Researcher: The target is a cupin type-2 domain-containing protein from Finegoldia: MNLLEDLNFDENHIIKDTIVRNEKFDIHRIQSKNETSGPYNQDFDEFVVVIKGEAMLNVEGKDVRLKEMDTYFIPKNVVHEVKSTSDECVWLCFAIK

The starting minibinder is: MDEIEFDQKTSKEAKEFKKLLKFLIPKVKKMKKKNKGKKSEIAKQILEILEFLVSELSKLLSQ

This is the structural model for those sequences.
């Protein structure tokens, strides 16, 4: 599957697809539609890539704007939230176990 | 593991995924170089994951 094909954005829920799962890490594709979510406080490190659209995060009280193909590290135990996303926003997320 | 049923759809998906991962490698290398401490260590782990996956996808696509 192309990561930008078979997209079914849902205005009420993100859509999460697991691409890779093993003992060391997970990789997910996430589809967001004008999403606001969080706050989150996770006990794992996360690396995120916006592969379509754009998003605004707030990480430890600081706004972080991510345009298409921007990346960001979210260390474990760092409070963050999704303040907004574009109408069509696709993420690639790496969760380090 | 190494036993993957291979069809044209799977090959196309693996090729596109590999292309994206290869695109990310230089970006993460730059992040690793520019950061210190915890952030640099996380970037190193991500690089190891990216390089591992590119290698595995290359083996898959060469079958």
């Amino acid at each position: 599957m192309n990561l930008l094909e078979d997209l079914n954005f849902d205005e009420n829920h993100i859509i999460k697809d697991t691409i890779v799962r093993n003992e060391k890490f997970d990789i997910h594709r996430i589809q967001s539609k004008n999403e606001t979510s969080g706050p989150y406080n996770q006990d794992f490190d996360e690396f995120v890539v916006v592969i379509k659209g754009e998003a605004m995060l707030n990480v430890e009280g600081k706004d972080v704007r991510l345009k298409e193909m921007d990346t960001y590290f979210i260390p474990k135990n760092v409070v963050h939230e999704v303040k907004s996303t574009s109408d069509e926003c696709v993420w690639l997320c790496f969760a380090i176990k | 593991m190494d036993e993957i049923e291979f069809d044209q759809k799977t090959s196309k998906e693996a090729k596109e995924f590999k292309k994206l991962l290869k695109f990310l490698i230089p970006k993460v290398k730059k992040m690793k170089k520019k950061n210190k401490g915890k952030k640099s260590e996380i970037a190193k782990q991500i690089l190891e994951i990216l390089e591992f996956l590119v290698s595995e996808l290359s083996k898959l696509l060469s079958q």

Modeller: Every structure and binding outcome here comes from prediction, not measurement.

Researcher: Are the binder mutations leucine 21 to methionine and lysine 27 to glutamate tolerated without loss of affinity?

Modeller: No, predicted affinity falls sharply. In the parent, both sit in helix 1, Leu21 grazing target Phe94 and Lys27 grazing target Met69 and Thr71. The variant cannot be placed reliably, and neither mutation can be blamed alone.

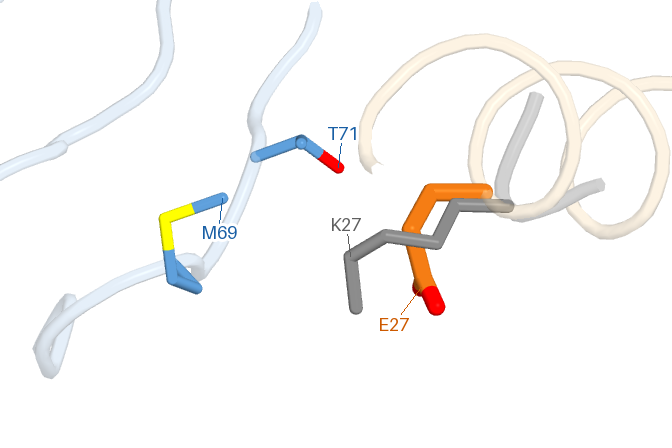
Lysine 27 to glutamate is overlaid on the parent's pose, with the old side chain gray, the new one orange, and target Met69 and Thr71 blue. Each close-up shows one of several predicted models, with close polar atoms joined by dashes; the text counts only contacts that most of the models share.

Researcher: Is valine 28 to alanine with phenylalanine 52 to tryptophan a neutral change?

Modeller: No, it is predicted to be detrimental. Val28 rests against target Phe47, a contact the shorter alanine loses. In helix 2, Phe52 has no stable partner, and tryptophan only brushes target Val20, perhaps too little to compensate.

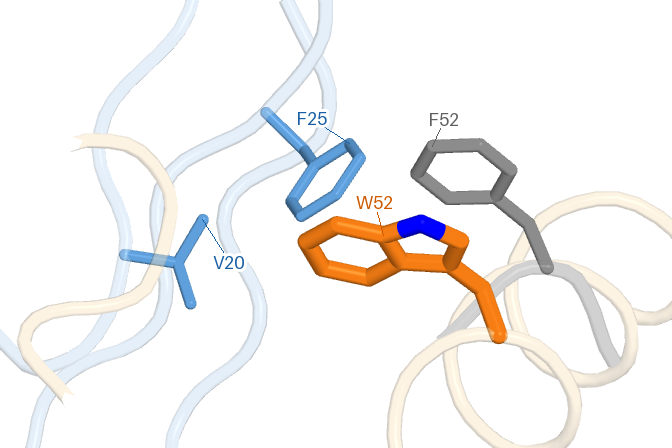
Phenylalanine 52 to tryptophan is shown with target Val20 and Phe25.

Researcher: What happens to binding with leucine 24 to glutamate and leucine 53 to methionine?

Modeller: It is expected to drop steeply. Leu24 lies against target Val49 and Phe94, while Leu53 skims target Phe25 and Ile27. No dependable pose emerges, plausibly because burying glutamate's charge among hydrophobic residues is costly, though methionine may contribute.

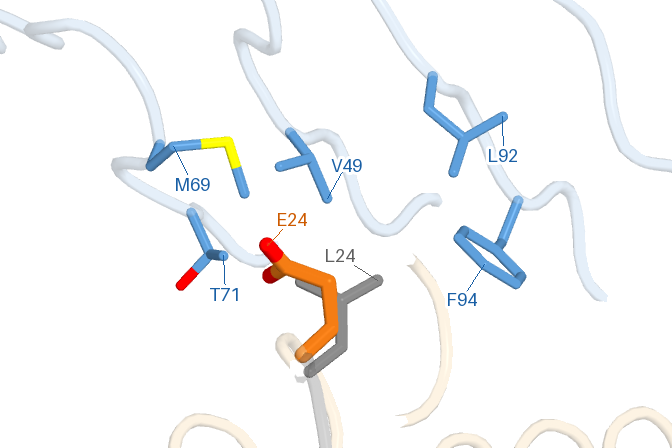
Leucine 24 to glutamate is overlaid on the parent's pose, with target Val49, Met69, Thr71, Leu92 and Phe94.

Researcher: After glutamine 8 to leucine, does the binder attach better?

Modeller: Yes, it is predicted to, and this becomes the parent. Loop residue Gln8 has no lasting contact, whereas leucine lightly touches target Ile19. Binder Asp7 also gains packing against target Ile19, and binder Phe17 against target Val20, so the benefit may be partly indirect.

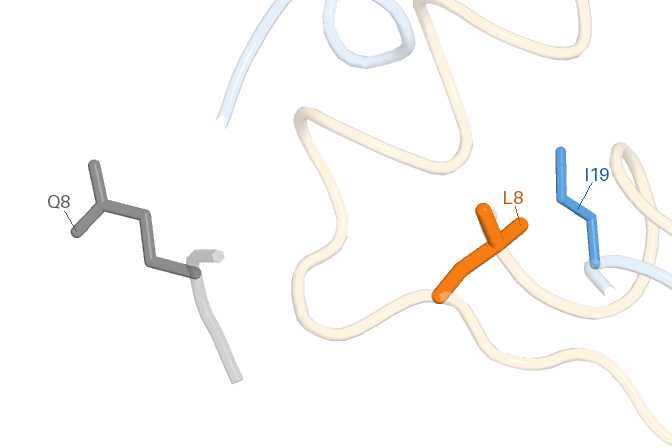
Glutamine 8 to leucine is shown in the new pose, with target Ile19.

Researcher: How do aspartate 7 to asparagine and isoleucine 42 to leucine change affinity?

Modeller: They raise predicted affinity, and both carry forward. Asn7 keeps aspartate's packing and backbone hydrogen bond with target Ile19 and adds a hydrogen bond to target Thr18's backbone. Leu42, in helix 2, meets target Asp45, Phe73 and Pro75 as isoleucine does, while binder Gln45 loses packing against target Ile96. Asparagine's ability to donate a hydrogen bond could explain the gain, but this step doesn't isolate it.

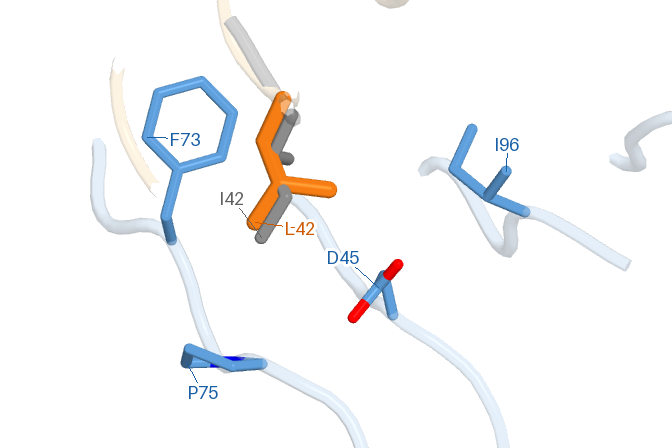
Isoleucine 42 to leucine is shown with target Asp45, Phe73, Pro75 and Ile96.

Researcher: Does the leucine 21 to glutamate variant bind more tightly than the parent?

Modeller: No, modelled binding is far weaker. Leu21 only grazes target Phe94, yet glutamate leaves no trustworthy pose. A charge may be unwelcome beside that aromatic ring, or may disturb the binder's own fold.

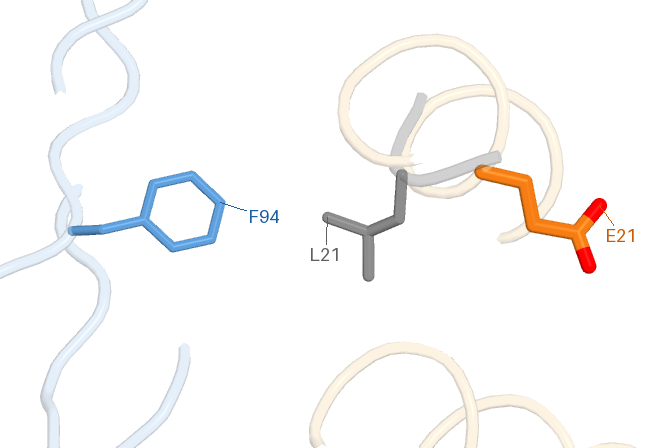
Leucine 21 to glutamate is overlaid on the parent's pose, with target Phe94.

Researcher: Are lysine 27 to tyrosine and valine 28 to tyrosine tolerated?

Modeller: No, much of the predicted affinity is lost. Lys27 brushes target Met69 and Val28 sits against target Phe47, but the variant has no reliable placement. Two bulky rings may crowd this part of helix 1.

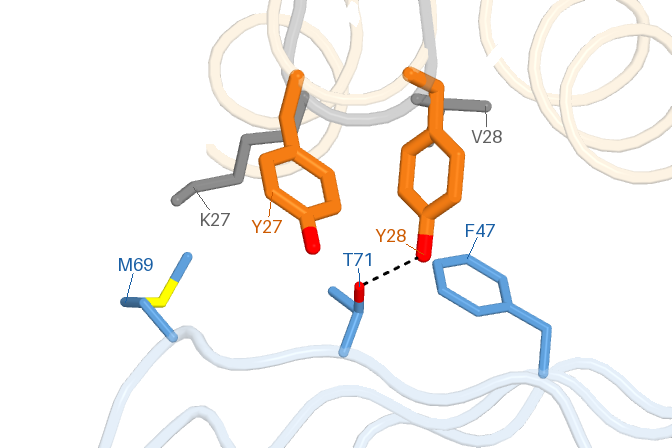
Valine 28 to tyrosine and lysine 27 to tyrosine are shown with target Phe47, Met69 and Thr71.

Researcher: Is isoleucine 46 to valine neutral for binding?

Modeller: Yes, roughly neutral in the prediction, so the parent stays. Ile46, in helix 2, contacts target Phe47, Phe73, Phe94 and Ile96. Valine keeps Phe47 and Phe73, while binder Leu20 loses packing against target Met69. A smaller branched hydrophobic residue apparently suffices.

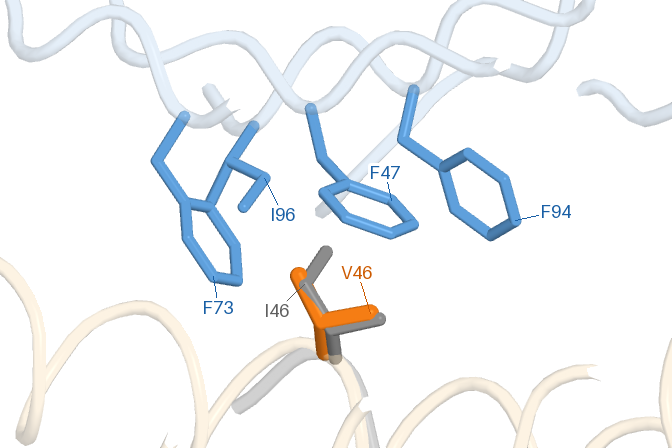
Isoleucine 46 to valine is shown with target Phe47, Phe73, Phe94 and Ile96.

Researcher: What happens with phenylalanine 17 to methionine and isoleucine 49 to leucine?

Modeller: Computed binding goes down. Phe17, in helix 1, spans target Leu3, Ile19, Val20, Ile27 and Leu92; methionine retains only Ile19 and Leu92. Leu49, in helix 2, keeps target Phe25 but loses Phe94. Despite new packing elsewhere, the binder's loop also loses backbone hydrogen bonds to target Arg21 and Asn22. The broad ring may fill its site better, though either mutation could be responsible.

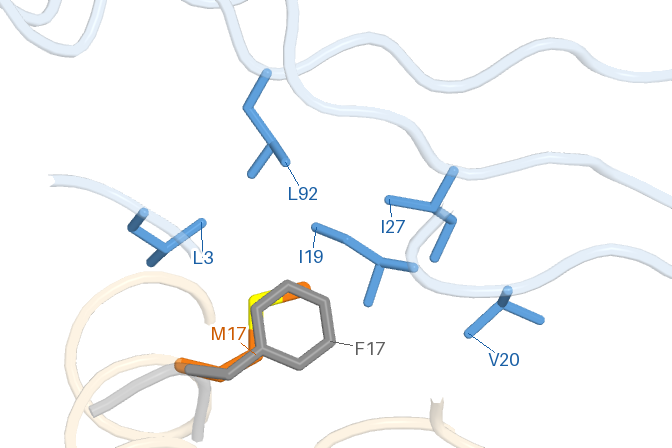
Phenylalanine 17 to methionine is shown with target Leu3, Ile19, Val20, Ile27 and Leu92.

Researcher: Does the binder attach better after leucine 20 to tryptophan and leucine 21 to tryptophan?

Modeller: No, it is predicted to attach far less well. Trp20 keeps target Ile51 and Met69, trading Leu92 for Leu3 and Leu4. Trp21 goes beyond leucine's light touch to press against target Ile27, Leu92 and Phe94. However, binder Glu3, Asn7 and Phe17 each lose an interaction, suggesting that the bulk displaces other parts of the interface.

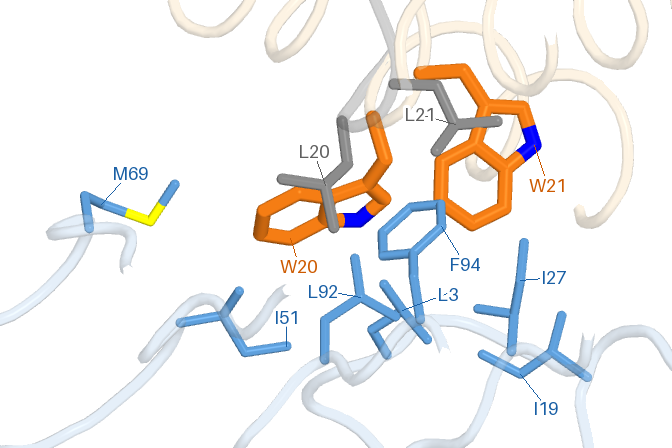
Leucine 20 to tryptophan and leucine 21 to tryptophan are shown with target Leu3, Ile27, Ile51, Met69, Leu92 and Phe94.

Researcher: How does glutamine 45 to methionine change affinity?

Modeller: Predicted affinity is about the same, so the parent stays. Methionine turns a glancing contact between helix 2 and target Ile96 into real packing, while binder Leu20 loses target Met69. These changes may offset each other.

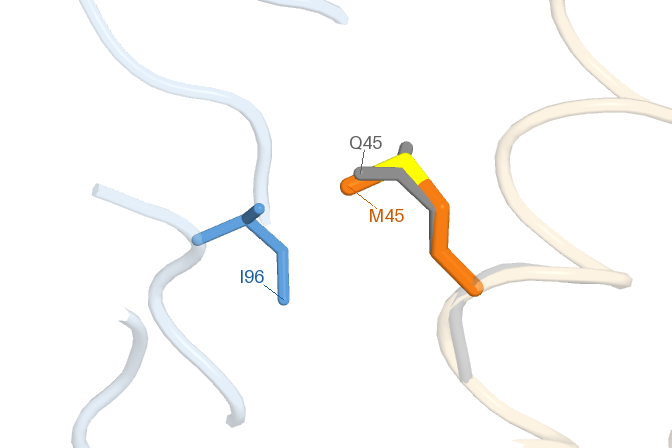
Glutamine 45 to methionine is shown with target Ile96.

Researcher: Does the alanine 43 to glutamate variant bind more tightly?

Modeller: No, modelled binding is weaker. Either residue in this helix 2 position lies against target Phe73, but binder Met31 loses target Phe47. A carboxylate probably suits that aromatic patch less well than a methyl group.

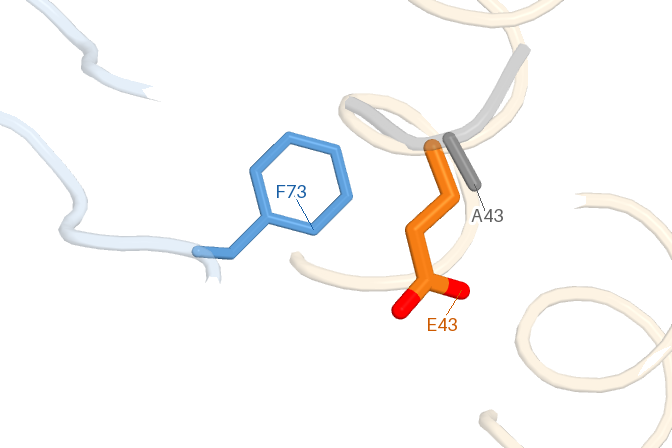
Alanine 43 to glutamate is shown with target Phe73.

Researcher: Are glutamate 13 to alanine and lysine 27 to aspartate tolerated?

Modeller: No, predicted affinity drops greatly. Glu13, in helix 1, touches target Met1 and hydrogen-bonds to its backbone, while Lys27 skims target Met69. The variant's pose is uncertain. Alanine's side chain cannot make that bond, and aspartate is a poor helix former, so either might matter.

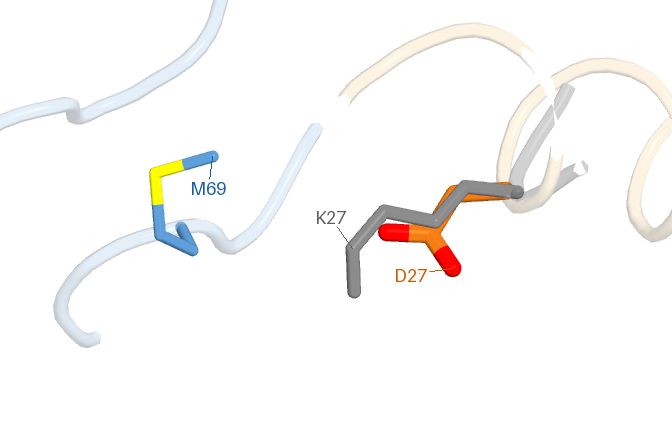
Lysine 27 to aspartate is overlaid on the parent's pose, with target Met69.

Researcher: Is leucine 20 to lysine with alanine 43 to glutamate neutral?

Modeller: No, it is predicted to be severely detrimental. Leu20 covers target Ile51, Met69 and Leu92, and Ala43 meets target Phe73; the variant finds no convincing pose. Glu43 alone costs less, suggesting that lysine's charge in a hydrophobic site adds harm.

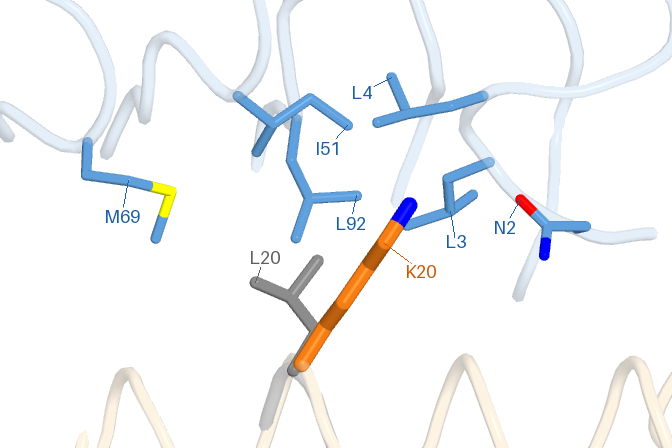
Leucine 20 to lysine is overlaid on the parent's pose, with target Leu3, Ile51, Met69 and Leu92.

Researcher: What happens with methionine 1 to phenylalanine and isoleucine 4 to valine?

Modeller: Predicted binding goes up, making this the parent. In the binder's loop, Met1 has no stable partner, whereas Phe1 settles against target Lys24 and Phe25. Val4, like isoleucine, merely brushes target Val20, Arg21 and Asn22. Binder Phe52 also gains target Phe25, although packing against target Ile27 and Met69 is reduced. The aromatic cluster is a plausible cause, but the mutations aren't separated.

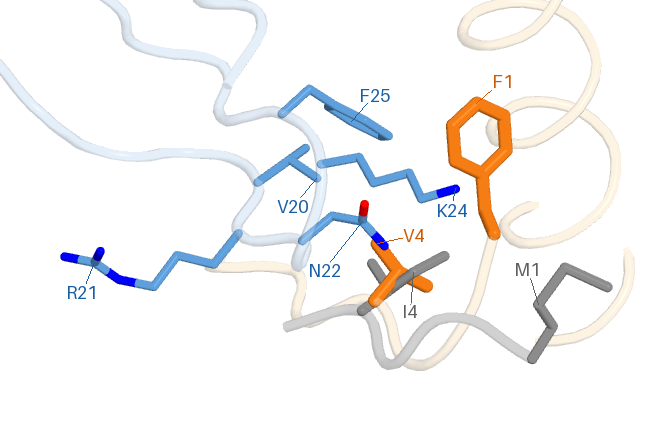
Methionine 1 to phenylalanine and isoleucine 4 to valine are shown in the new pose, with target Val20, Arg21, Asn22, Lys24 and Phe25.

Researcher: After leucine 20 to lysine and leucine 53 to alanine, does the binder attach better?

Modeller: No, predicted attachment is much poorer. Leu20 contacts target Ile51 and Leu53 contacts target Phe25, and the variant cannot be placed with confidence. Lysine again looks unsuitable, though shortening Leu53 may also hurt.

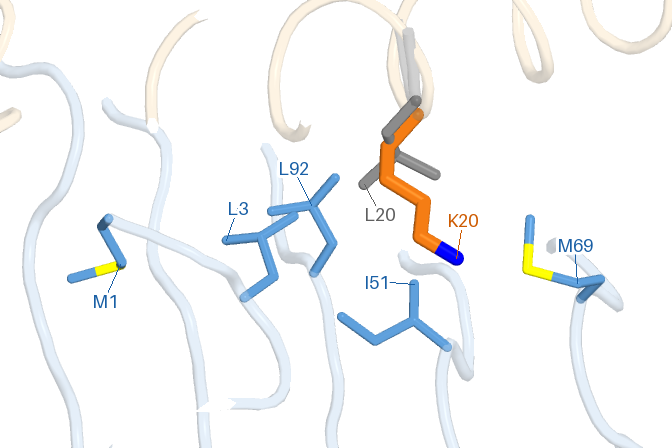
Leucine 20 to lysine is shown with target Met1, Leu3, Ile51, Met69 and Leu92.

Researcher: How do asparagine 7 to tyrosine and isoleucine 49 to leucine change affinity?

Modeller: They lower computed affinity sharply. Tyr7 keeps the backbone bond with target Ile19, swaps the hydrogen bond to target Thr18 for one to Arg21, and lies against all these residues. Leu49 retains target Phe25 and Phe94. Binder Phe1 loses target Lys24, and binder Phe52 loses target Phe25, but the contacts don't readily explain so large a fall.

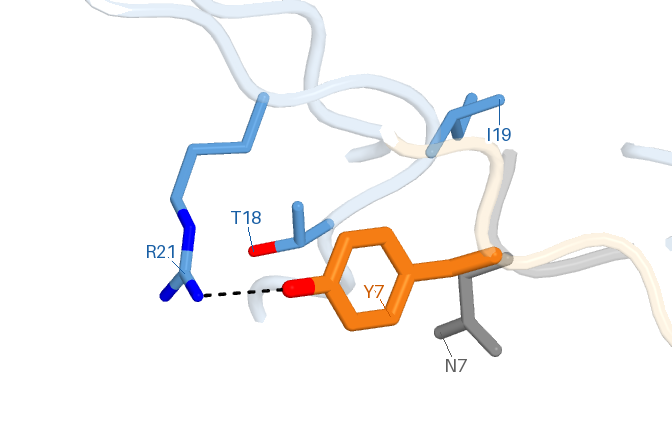
Asparagine 7 to tyrosine is shown with target Thr18, Ile19 and Arg21.

Researcher: With glutamate 5 to arginine and leucine 50 to alanine, is binding tighter?

Modeller: No, it is predicted to be weaker. Arg5 preserves the loop's backbone bond to target Arg21, while Ala50, in helix 2, loses leucine's contact with target Phe94. Binder Phe52 also leaves target Phe25, and added packing elsewhere doesn't compensate. The smaller side chain, or a positive charge near target Arg21, could be responsible.

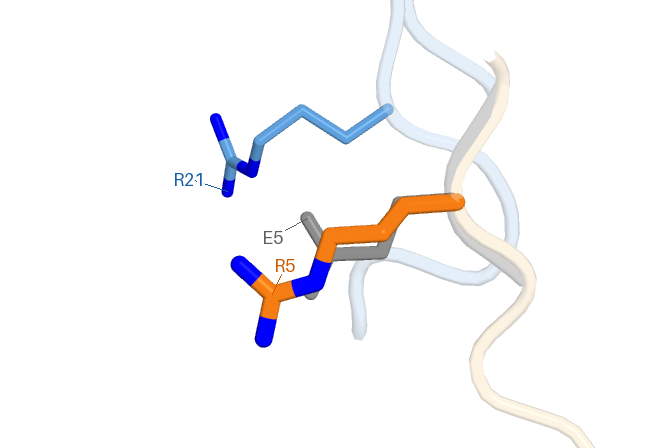
Glutamate 5 to arginine is shown with target Arg21.

Researcher: Which design is best overall?

Modeller: The one carrying Phe1, Val4, Asn7, Leu8 and Leu42, predicted to bind far better than the start: FDEVEFNLKTSKEAKEFKKLLKFLIPKVKKMKKKNKGKKSELAKQILEILEFLVSELSKLLSQ

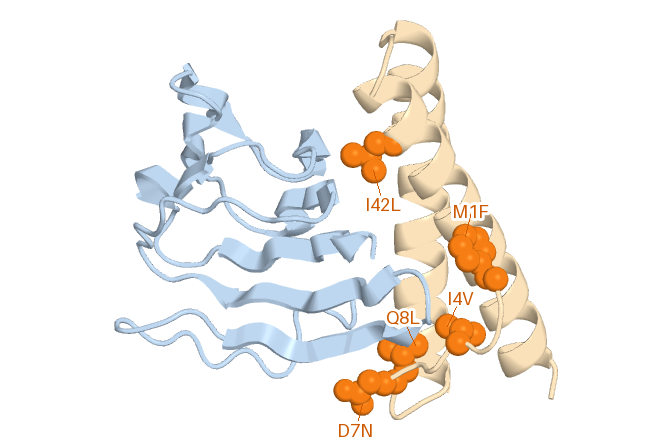
The final complex shows the target in pale blue and the binder in pale orange, with side chains that differ from the start as orange spheres.

Researcher: What does this target want from a binder?

Modeller: The predictions favor hydrophobic helix faces covering the target's strands. In helix 1, Phe17 spreads over target Leu3, Ile19, Val20 and Leu92, while the aliphatic Leu20, Leu24 and Val28 meet target Ile51, Val49 and Phe47. In helix 2, Leu42, a small Ala43, and isoleucine or valine at 46 cover target Phe73, while Ile49 and Leu50 cover target Phe94.

They also favor a loop hydrogen-bonded along target Thr18 to Asn22. Leucine at binder position 8 helps by itself; Asn7 and an aromatic Phe1 beside target Phe25 are supported only by paired mutations.

The predictions disfavor glutamate at binder positions 21 and 43. Paired steps also caution against charge at 20 or 24, acids at 27, large rings at 20 and 21 or 27 and 28, leucine at 49, and trimming hydrophobic contacts to alanine.